Design review of an antibody Fv against a BDI-0842-like protein

The target is a BDI-0842-like domain-containing protein from Bacteroidales.

Target sequence: MKKILFLMTIIIAFSCGGGKTEVIGADKYIDTITGFSCEKAAVTDNGFLVIAIDADSDSGYDMLASQFLEEAKKEGVSGLKGVLIVDIKNAKFEQGAVVGKRIGKAYK

Starting Fv, numbered sequentially along each chain: VH: QVQLVQSGAEVKKPGSSVKVSCKASGYTFRRSSTHWVRQAPGQGLEWIGVIVLNSGATAYNQKFKGRATITADKSTSTAYMELSSLRSEDTAVYYCARLERSSDYYGPITVVWGQGTLVTVSS VL: QIQLTQSPSSLSASVGDRVTITCSASSSVGYKYWYQQKPGKAPKAWIYKRTNLFSGVPSRFSGSGSGTDYTLTISSLQPEDFATYYCQQEGITSATFGGGTKVEIK

Co-folded model of the target and the binder:
């Protein structure tokens, strides 16, 4: 009797209906952290800063997300709904969206 | 091979400024950063800050915020670190290190260090 | 502010010994690196992202650990391994070096 394991892929969705959340000051912060403390980052159309790291685990990054969010506020980023962490190994960055498994989160 | 060549040793008086240069000879990569690190005599390594060469974005150790200024000239592949209001405690060897990351996380990271620049601050 | 405690500060060991150096961080955030430095020389990159050897690093070196603690191990110490080893951890918009471990050969 075979056990079939379904891996649920959690798609980090952008806002349906074309609504955009205005995030201010993120470009400079993204430039600072990219190639330093993460592999890639982008703001989604629905106002999340998505940060891709080279992860060792597929979960347990909520504290990391919280620290990125707090540092973003200190650096003058406003309008973020939160920070999401993905593994660079299985994430795809598209315009306004990121597709991949969320391994960490921090909401504001 | 890629090498980082730093400017020569300097002797400075307290209250003055120093500007150290770090020129990459060889290839220039778009996804690179230049770190500045210092080492006082007989002491460990101390991180000063970084510049991300593509964007010019910088980050600093809070200890040096307000005194250190890191810049780069992409056309000459040269990074600069200026430290103002010098004190005798700033006597150290100042290193640049260039870190190049692949956009592909499976690719290797390359790190190259400059030869160091001795800055002596004495009255 | 990531605090990074490296231990021991120095050690003496014989050629062929197994040597372990540890780094303990106040946070698990960020990538972790090791550097080797010989007297009068610039540091050399040794280990990146906690476990990966840089090109040219002998296979007797390894990195390991999880969470806030990570290690550099030399499985069989050689005379050319006499150096000071530094850990480094990247924070979000900062980096911190450990205090260093001076490895001396008995």
């Amino acid at each position: 009797m075979k056990k079939i394991l379904f891996l649920m892929t959690i798609i980090i969705a952008f806002s349906c209906g074309g609504g955009k959340t205005e995030v201010i000051g993120a470009d400079k912060y993204i430039d600072t952290i990219t190639g330093f403390s993460c592999e890639k980052a982008a703001v989604t159309d629905n106002g999340f800063l998505v940060i891709a790291i080279d992860a060792d685990s597929d979960s347990g990054y909520d504290m990391l997300a919280s620290q990125f969010l707090e540092e973003a506020k200190k650096e003058g980023v406003s309008g973020l709904k939160g920070v999401l962490i993905v593994d660079i190994k299985n994430a795809k960055f598209e315009q306004g969206a990121v597709v991949g498994k969320r391994i960490g989160k921090a909401y504001k | 091979q890629v090498q980082l060549v730093q400017s020569g040793a300097e002797v400075k008086k307290p209250g003055s400024s120093v500007k150290v240069s770090c020129k990459a000879s060889g290839y220039t990569f778009r996804r690179s950063s230049t770190h500045w690190v210092r080492q006082a005599p007989g002491q460990g390594l101390e991180w000063i800050g970084v510049i991300v060469l593509n964007s010019g974005a910088t980050a600093y150790n809070q200890k040096f915020k307000g005194r250190a200024t890191i810049t780069a000239d992409k056309s000459t592949s040269t990074a600069y670190m200026e430290l103002s209001s010098l004190r005798s405690e700033d006597t150290a060897v100042y290193y640049c290190a260039r870190l190049e990351r692949s956009s592909d996380y499976y690719g290797p990271i390359t790190v190259v260090w400059g030869q160091g620049t001795l800055v002596t601050v004495s009255s | 502010q990531i605090q990074l405690t490296q231990s021991p500060s120095s050690l003496s060991a014989s050629v062929g010994d197994r040597v372990t150096i540890t780094c303990s961080a106040s946070s698990s955030v960020g990538y972790k690196y090791w550097y080797q430095q010989k007297p009068g020389k610039a540091p050399k990159a040794w280990i990146y992202k906690r476990t990966n050897l840089f090109s040219g690093v002998p296979s007797r070196f390894s990195g390991s650990g999880s969470g806030t603690d990570y290690t550099l191990t030399i499985s069989s110490l050689q005379p050319e391994d006499f150096a000071t080893y530094y850990c480094q951890q990247e924070g979000i918009t900062s980096a911190t070096f450990g205090g260093g471990t001076k490895v001396e050969i008995k």

All structures and binding changes here are computed predictions for each mutant, not measurements.

The first mutant is VL K49R, in CDR-L2, where the lysine forms salt bridges with target Glu39 and Asp54. Following the replacement, the complex is predicted to be about equally stable, so the starting Fv remains the working design. Arginine keeps both bridges, which suggests that either positive side chain serves in this setting.

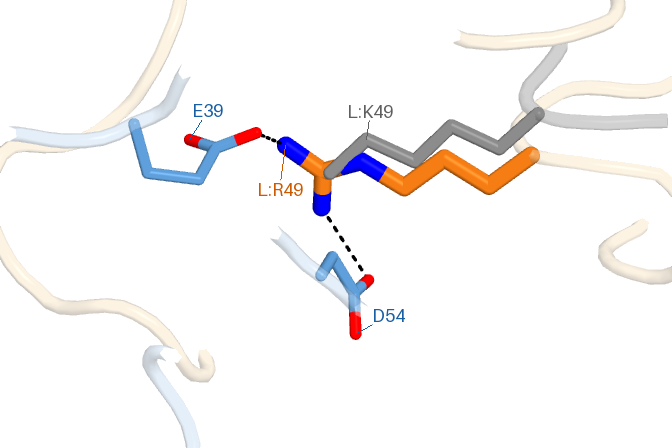
VL K49R is shown with the old side chain in gray, the new one in orange, and target Glu39 and Asp54 in blue. Here and below, any dashes link polar atoms that lie close in one sampled model; the description keeps to bonds found in a majority of the models.

VH S102N changes a CDR-H3 serine that has no lasting contact with the target. Predicted binding holds steady, and the working design keeps serine. Asparagine finds no partner either, which probably explains the indifference.

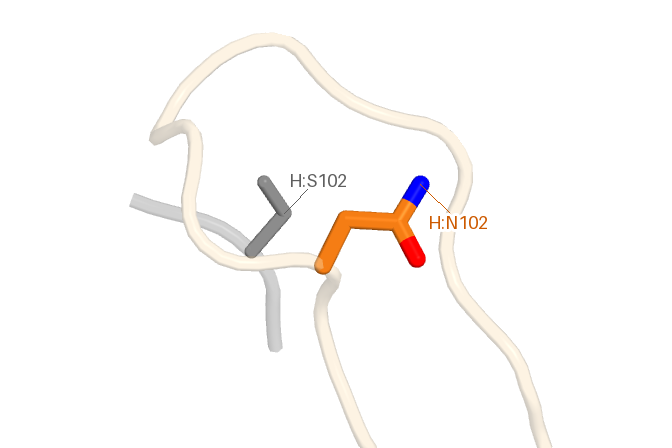
VH S102N is shown with no target residue near enough to draw.

The next mutant combines VH Y105D, VL K49R and VL I92F. VH Tyr105, in CDR-H3, rests against target Asp54, Ile88 and Lys89, and VL Lys49 bridges target Glu39 and Asp54. VL Ile92, in CDR-L3, lies against target Phe68 and Glu71 and hydrogen bonds through its backbone to Ser37. Together the replacements enhance predicted affinity, and all three enter the working design.

VH Asp105 now pairs with target Lys40, while neighboring VH Tyr106 gains contact with target Glu39 and a hydrogen bond to Asp54. VL Arg49 bridges only target Glu39. VL Phe92 keeps the isoleucine's contacts and adds target Gln67, although VL Thr93 loses its hydrogen bond to target Glu71. The new charge pair and broader aromatic packing may both help, but this mutant cannot separate them.

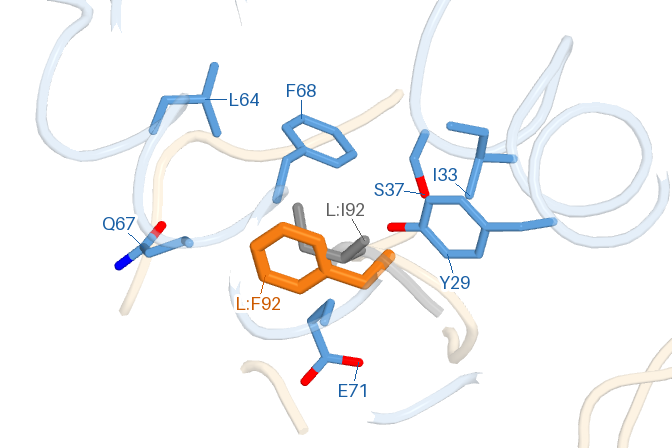
VL I92F is shown among target residues including Ser37, Gln67, Phe68 and Glu71.

VH R101N, VL S27D and VL R50N come together. VH Arg101 touches target Gly35 and bridges to Glu39, VL Ser27 grazes target Gln67, and VL Arg50 bridges to target Asp56. Modelled binding is severely impaired, and the mutant is dropped. It cannot be placed reliably on the target, so its contacts are unknown. Removing two arginines and adding an aspartate plausibly spoils the match to an acidic surface, though no single replacement can be blamed.

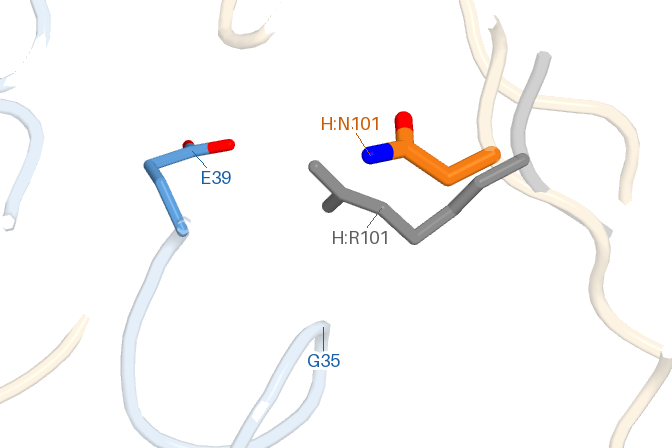
VH R101N is laid onto the earlier design's pose, beside target Gly35 and Glu39.

VH D105Y restores the original tyrosine in place of the aspartate paired with target Lys40. This mutant is predicted to be strongly affinity-lowering, so aspartate stays. No dependable binding geometry emerges. The result isolates the value of VH Asp105 here, probably through its salt bridge. That value seems to depend on context, since the earlier designs with VL Ile92 form a defined complex with this same tyrosine.

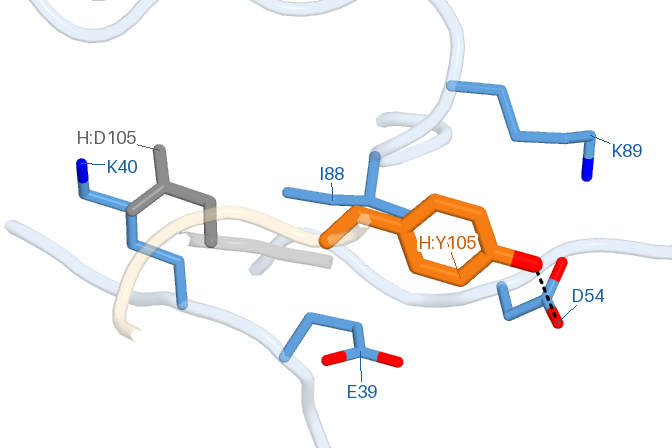
VH D105Y is shown with target Glu39, Lys40, Asp54, Ile88 and Lys89.

VH A57F enlarges a CDR-H2 alanine that touches target Lys28. With this replacement, predicted affinity rises, and it joins the working design. The ring lies against target Thr32 and Glu75, both in helices. Elsewhere, VH Arg101 gains a hydrogen bond to the backbone of target Cys38, and VL Arg50 settles against target Asp56. Phenylalanine probably covers helical surface that a methyl group cannot reach.

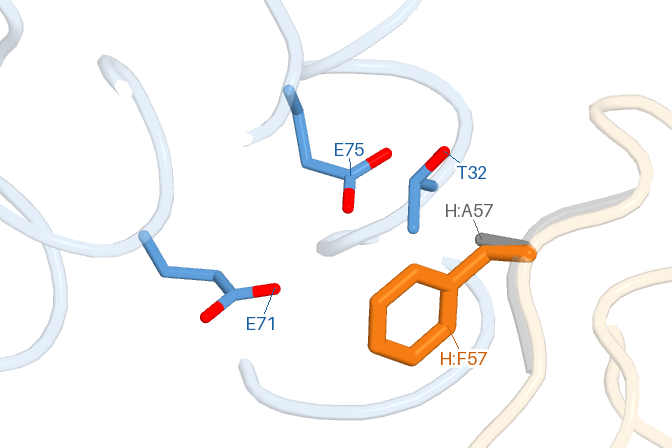
VH A57F is shown with target Thr32, Glu71 and Glu75, the old binder laid onto the new pose.

VL R49K returns lysine to the position where arginine now bridges target Glu39 and leans on Asp54. Following the replacement, the modelled complex is much less stable, and arginine is retained. Lysine makes the same contacts, so the local picture does not explain the drop. However, VH Arg31, Ser33 and Arg101 lose hydrogen bonds to the target backbone at Glu39, Gly35 and Cys38, respectively. Since the two residues are interchangeable in the starting Fv, the preference appears to depend on the replacements adopted since.

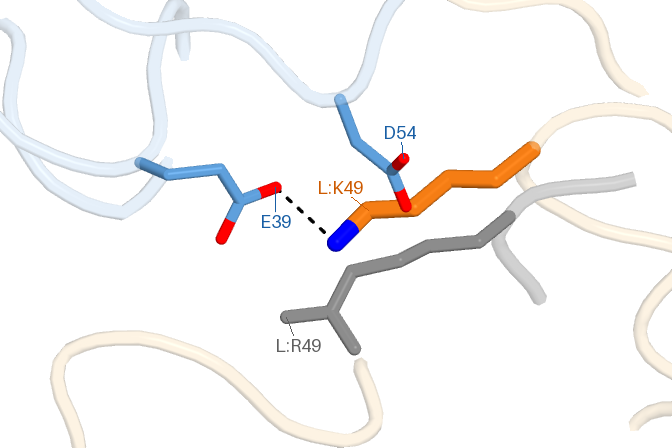
VL R49K is shown beside target Glu39 and Asp54.

VL K32Y replaces a CDR-L1 lysine that only brushes target Asp56. Predicted binding deteriorates, and the working design keeps lysine. Tyrosine makes no lasting contact, VH Tyr106 comes away from target Glu39, and VL Val29 leaves target Tyr61. A positive charge near an acidic loop may be useful even without close contact.

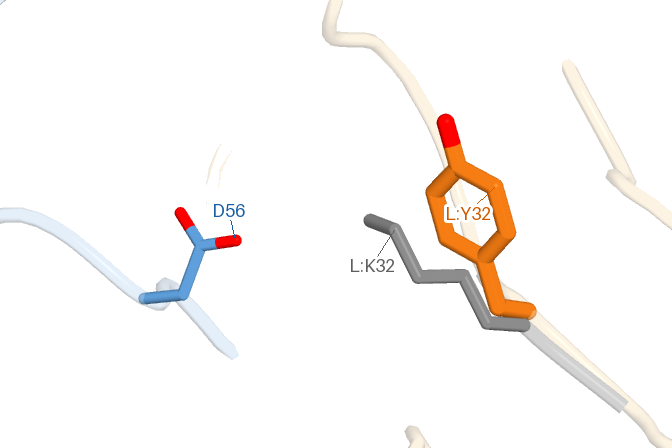
VL K32Y is shown near target Asp56.

VH Y106D changes the CDR-H3 tyrosine that lies against target Glu39, Asp54, Ile88 and Lys89 and hydrogen bonds to Asp54. The replacement sharply reduces predicted affinity and is not kept. The mutant has no reliable placement. Aspartate likely gives up the ring's broad packing while bringing negative charge toward the target's carboxylates.

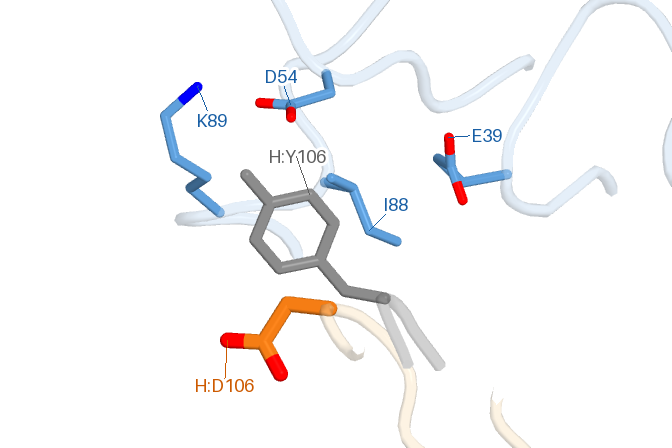
VH Y106D is shown with target Glu39, Asp54, Ile88 and Lys89.

Another mutant joins VH V52R, VL K32Y and VL F92H. VH Val52 touches target Thr32, and VL Lys32 skims target Asp56. VL Phe92 covers target Gln67, Phe68 and Glu71, with its backbone bonded to Ser37. Binding is predicted to be greatly impaired, and none of the three is kept.

VH Arg52 hydrogen bonds to target Ser37, VL His92 bonds to target Tyr29 and Ser37, and VL Tyr32 again lacks a partner. VH Arg31 moves from target Glu39 to Asp31, while VH Ser33 and His35 lose target Gly35 and Phe36. The new polar contacts seem not to repay this disturbance of CDR-H1. VL K32Y is unfavorable alone, but the share of the others is unresolved.

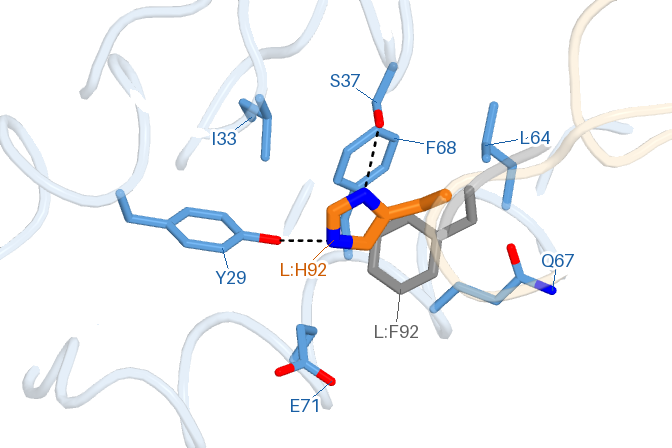
VL F92H is shown among target residues including Tyr29, Ile33, Ser37, Phe68 and Glu71.

VH R31L, VH F57T and VL F92Y are combined next. VH Arg31 touches target Thr34 and bonds to the Glu39 backbone, VH Phe57 covers target Thr32 and Glu75, and VL Phe92 covers target Gln67, Phe68 and Glu71. The mutant is predicted to be strongly affinity-lowering and is set aside.

VH Leu31 scarcely reaches target Thr34. VH Thr57 hydrogen bonds to target Thr32 but gives up Glu75, and VL Tyr92 loses target Gln67. VH Arg101 also loses its bond to target Cys38. Reduced packing and fewer bonds to the target backbone are plausible causes, with no replacement tested alone.

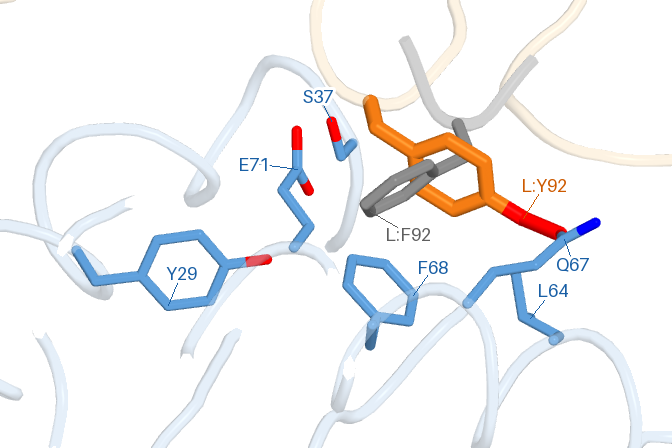
VL F92Y is shown among target residues including Ser37, Gln67, Phe68 and Glu71.

VH R31H accompanies VL Y31I and VL R50Y. VH Arg31 contacts target Thr34 and the Glu39 backbone, VL Tyr31 hydrogen bonds to target Glu39 and the Asp54 backbone, and VL Arg50 pairs with target Asp56. With these replacements, predicted affinity falls steeply, leaving the working design unchanged. VH His31 and VL Tyr50 hold no steady contacts, while VL Ile31 instead meets target Gly35 and the Phe36 backbone. The combined loss of polar partners for the acidic patch is the likely cost.

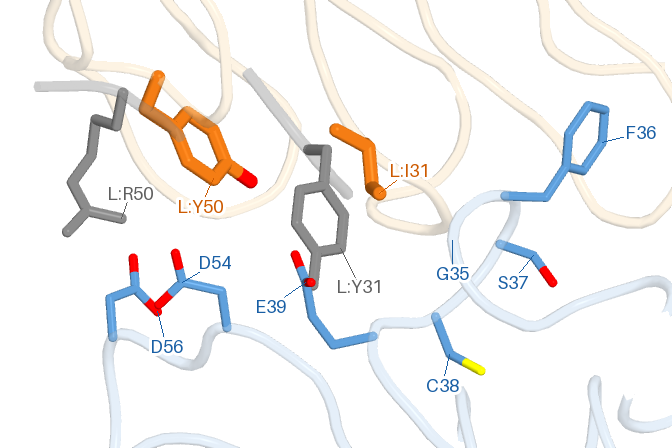
VL Y31I and VL R50Y are shown with target residues including Gly35, Phe36, Glu39, Asp54 and Asp56.

VL E90W replaces a CDR-L3 glutamate resting against target Phe36. Following the replacement, the complex is predicted to be far less stable, and glutamate stays. Tryptophan still touches target Phe36, and VL Tyr31 gains contacts along target Ser37 to Glu39. However, VH Arg31 and Ser33 lose their bonds to the target backbone, and VH Val52 leaves target Thr32. The bulky ring may shift the target away from VH.

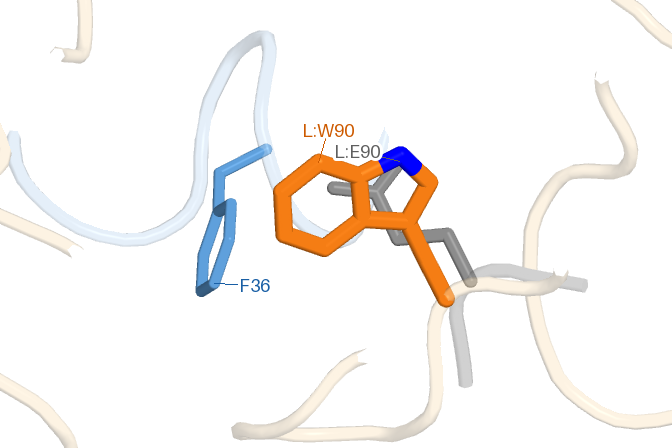
VL E90W is shown beside target Phe36.

VL T93N changes a CDR-L3 threonine that touches target Glu71 without a hydrogen bond. Predicted binding improves, and the mutant becomes the working design. Asparagine hydrogen bonds to target Glu71, which VH Phe57 now also touches, although the VL Gly67 backbone loses a bond to target Asp56. The longer amide side chain probably presents its donor to the carboxylate more easily.

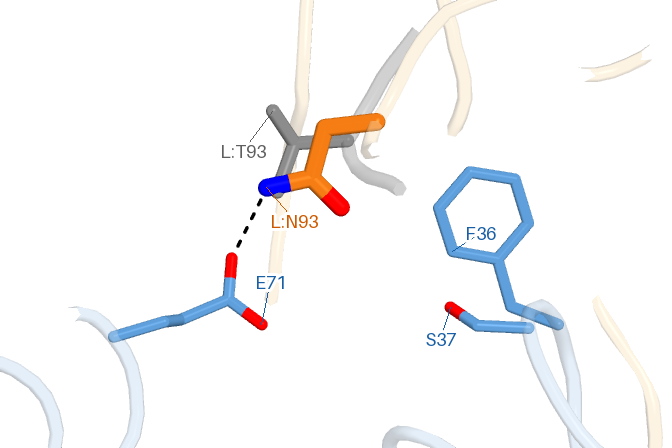
VL T93N is shown with target Phe36, Ser37 and Glu71.

VH Y106I puts a branched aliphatic residue in place of the tyrosine spanning target Glu39, Asp54, Ile88 and Lys89. The replacement greatly reduces predicted affinity, and tyrosine is retained. No trustworthy arrangement of the complex results. Since both isoleucine and aspartate fare badly, charge repulsion alone cannot explain this position, which probably needs the ring, its hydroxyl, or both.

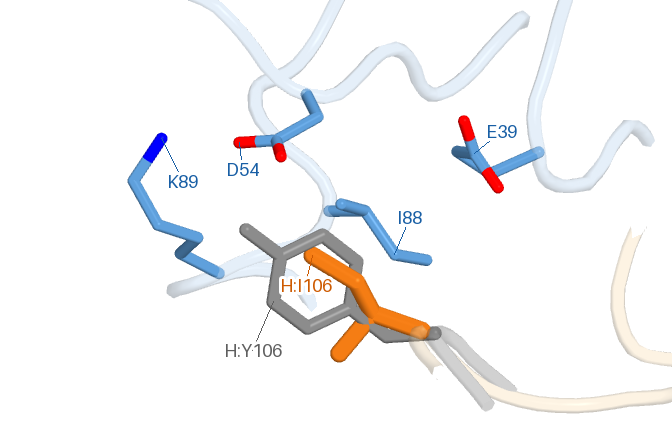
VH Y106I is shown with target Glu39, Asp54, Ile88 and Lys89.

The best design overall carries VH A57F and Y105D with VL K49R, I92F and T93N. It is predicted to bind far better than the starting Fv, and its interface is modelled with confidence.

Final design: VH: QVQLVQSGAEVKKPGSSVKVSCKASGYTFRRSSTHWVRQAPGQGLEWIGVIVLNSGFTAYNQKFKGRATITADKSTSTAYMELSSLRSEDTAVYYCARLERSSDDYGPITVVWGQGTLVTVSS VL: QIQLTQSPSSLSASVGDRVTITCSASSSVGYKYWYQQKPGKAPKAWIYRRTNLFSGVPSRFSGSGSGTDYTLTISSLQPEDFATYYCQQEGFNSATFGGGTKVEIK

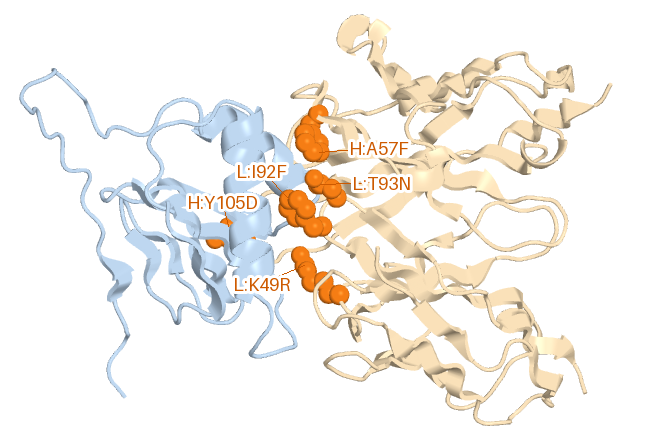
The final complex is shown with the target in pale blue, the binder in pale orange, and side chains that differ from the start as orange spheres.

The predictions favor positive charges and hydrogen bond donors around target Glu39, Asp54 and Asp56. Single replacements support VH Tyr106, VL Lys32 and, in the later setting, VL Arg49. The evidence for VH Arg101, VL Tyr31 and VL Arg50 comes only from combined mutants. Beside this acidic patch, target Lys40 favors an aspartate at VH position 105.

Along the target helices, the predictions favor phenylalanine at VH position 57 and asparagine at VL position 93, facing target Glu71. VL Phe92 covers target Leu64, Gln67, Phe68 and Glu71, though its own benefit is not established. They also favor preserving the bonds from VH Arg31, Ser33 and Arg101 to the target backbone between Gly35 and Glu39, whose loss accompanies several large setbacks. They disfavor stripping positive charge from around the acidic patch, exchanging VH Tyr106 for a smaller nonaromatic residue, and placing tryptophan at VL position 90 beside target Phe36.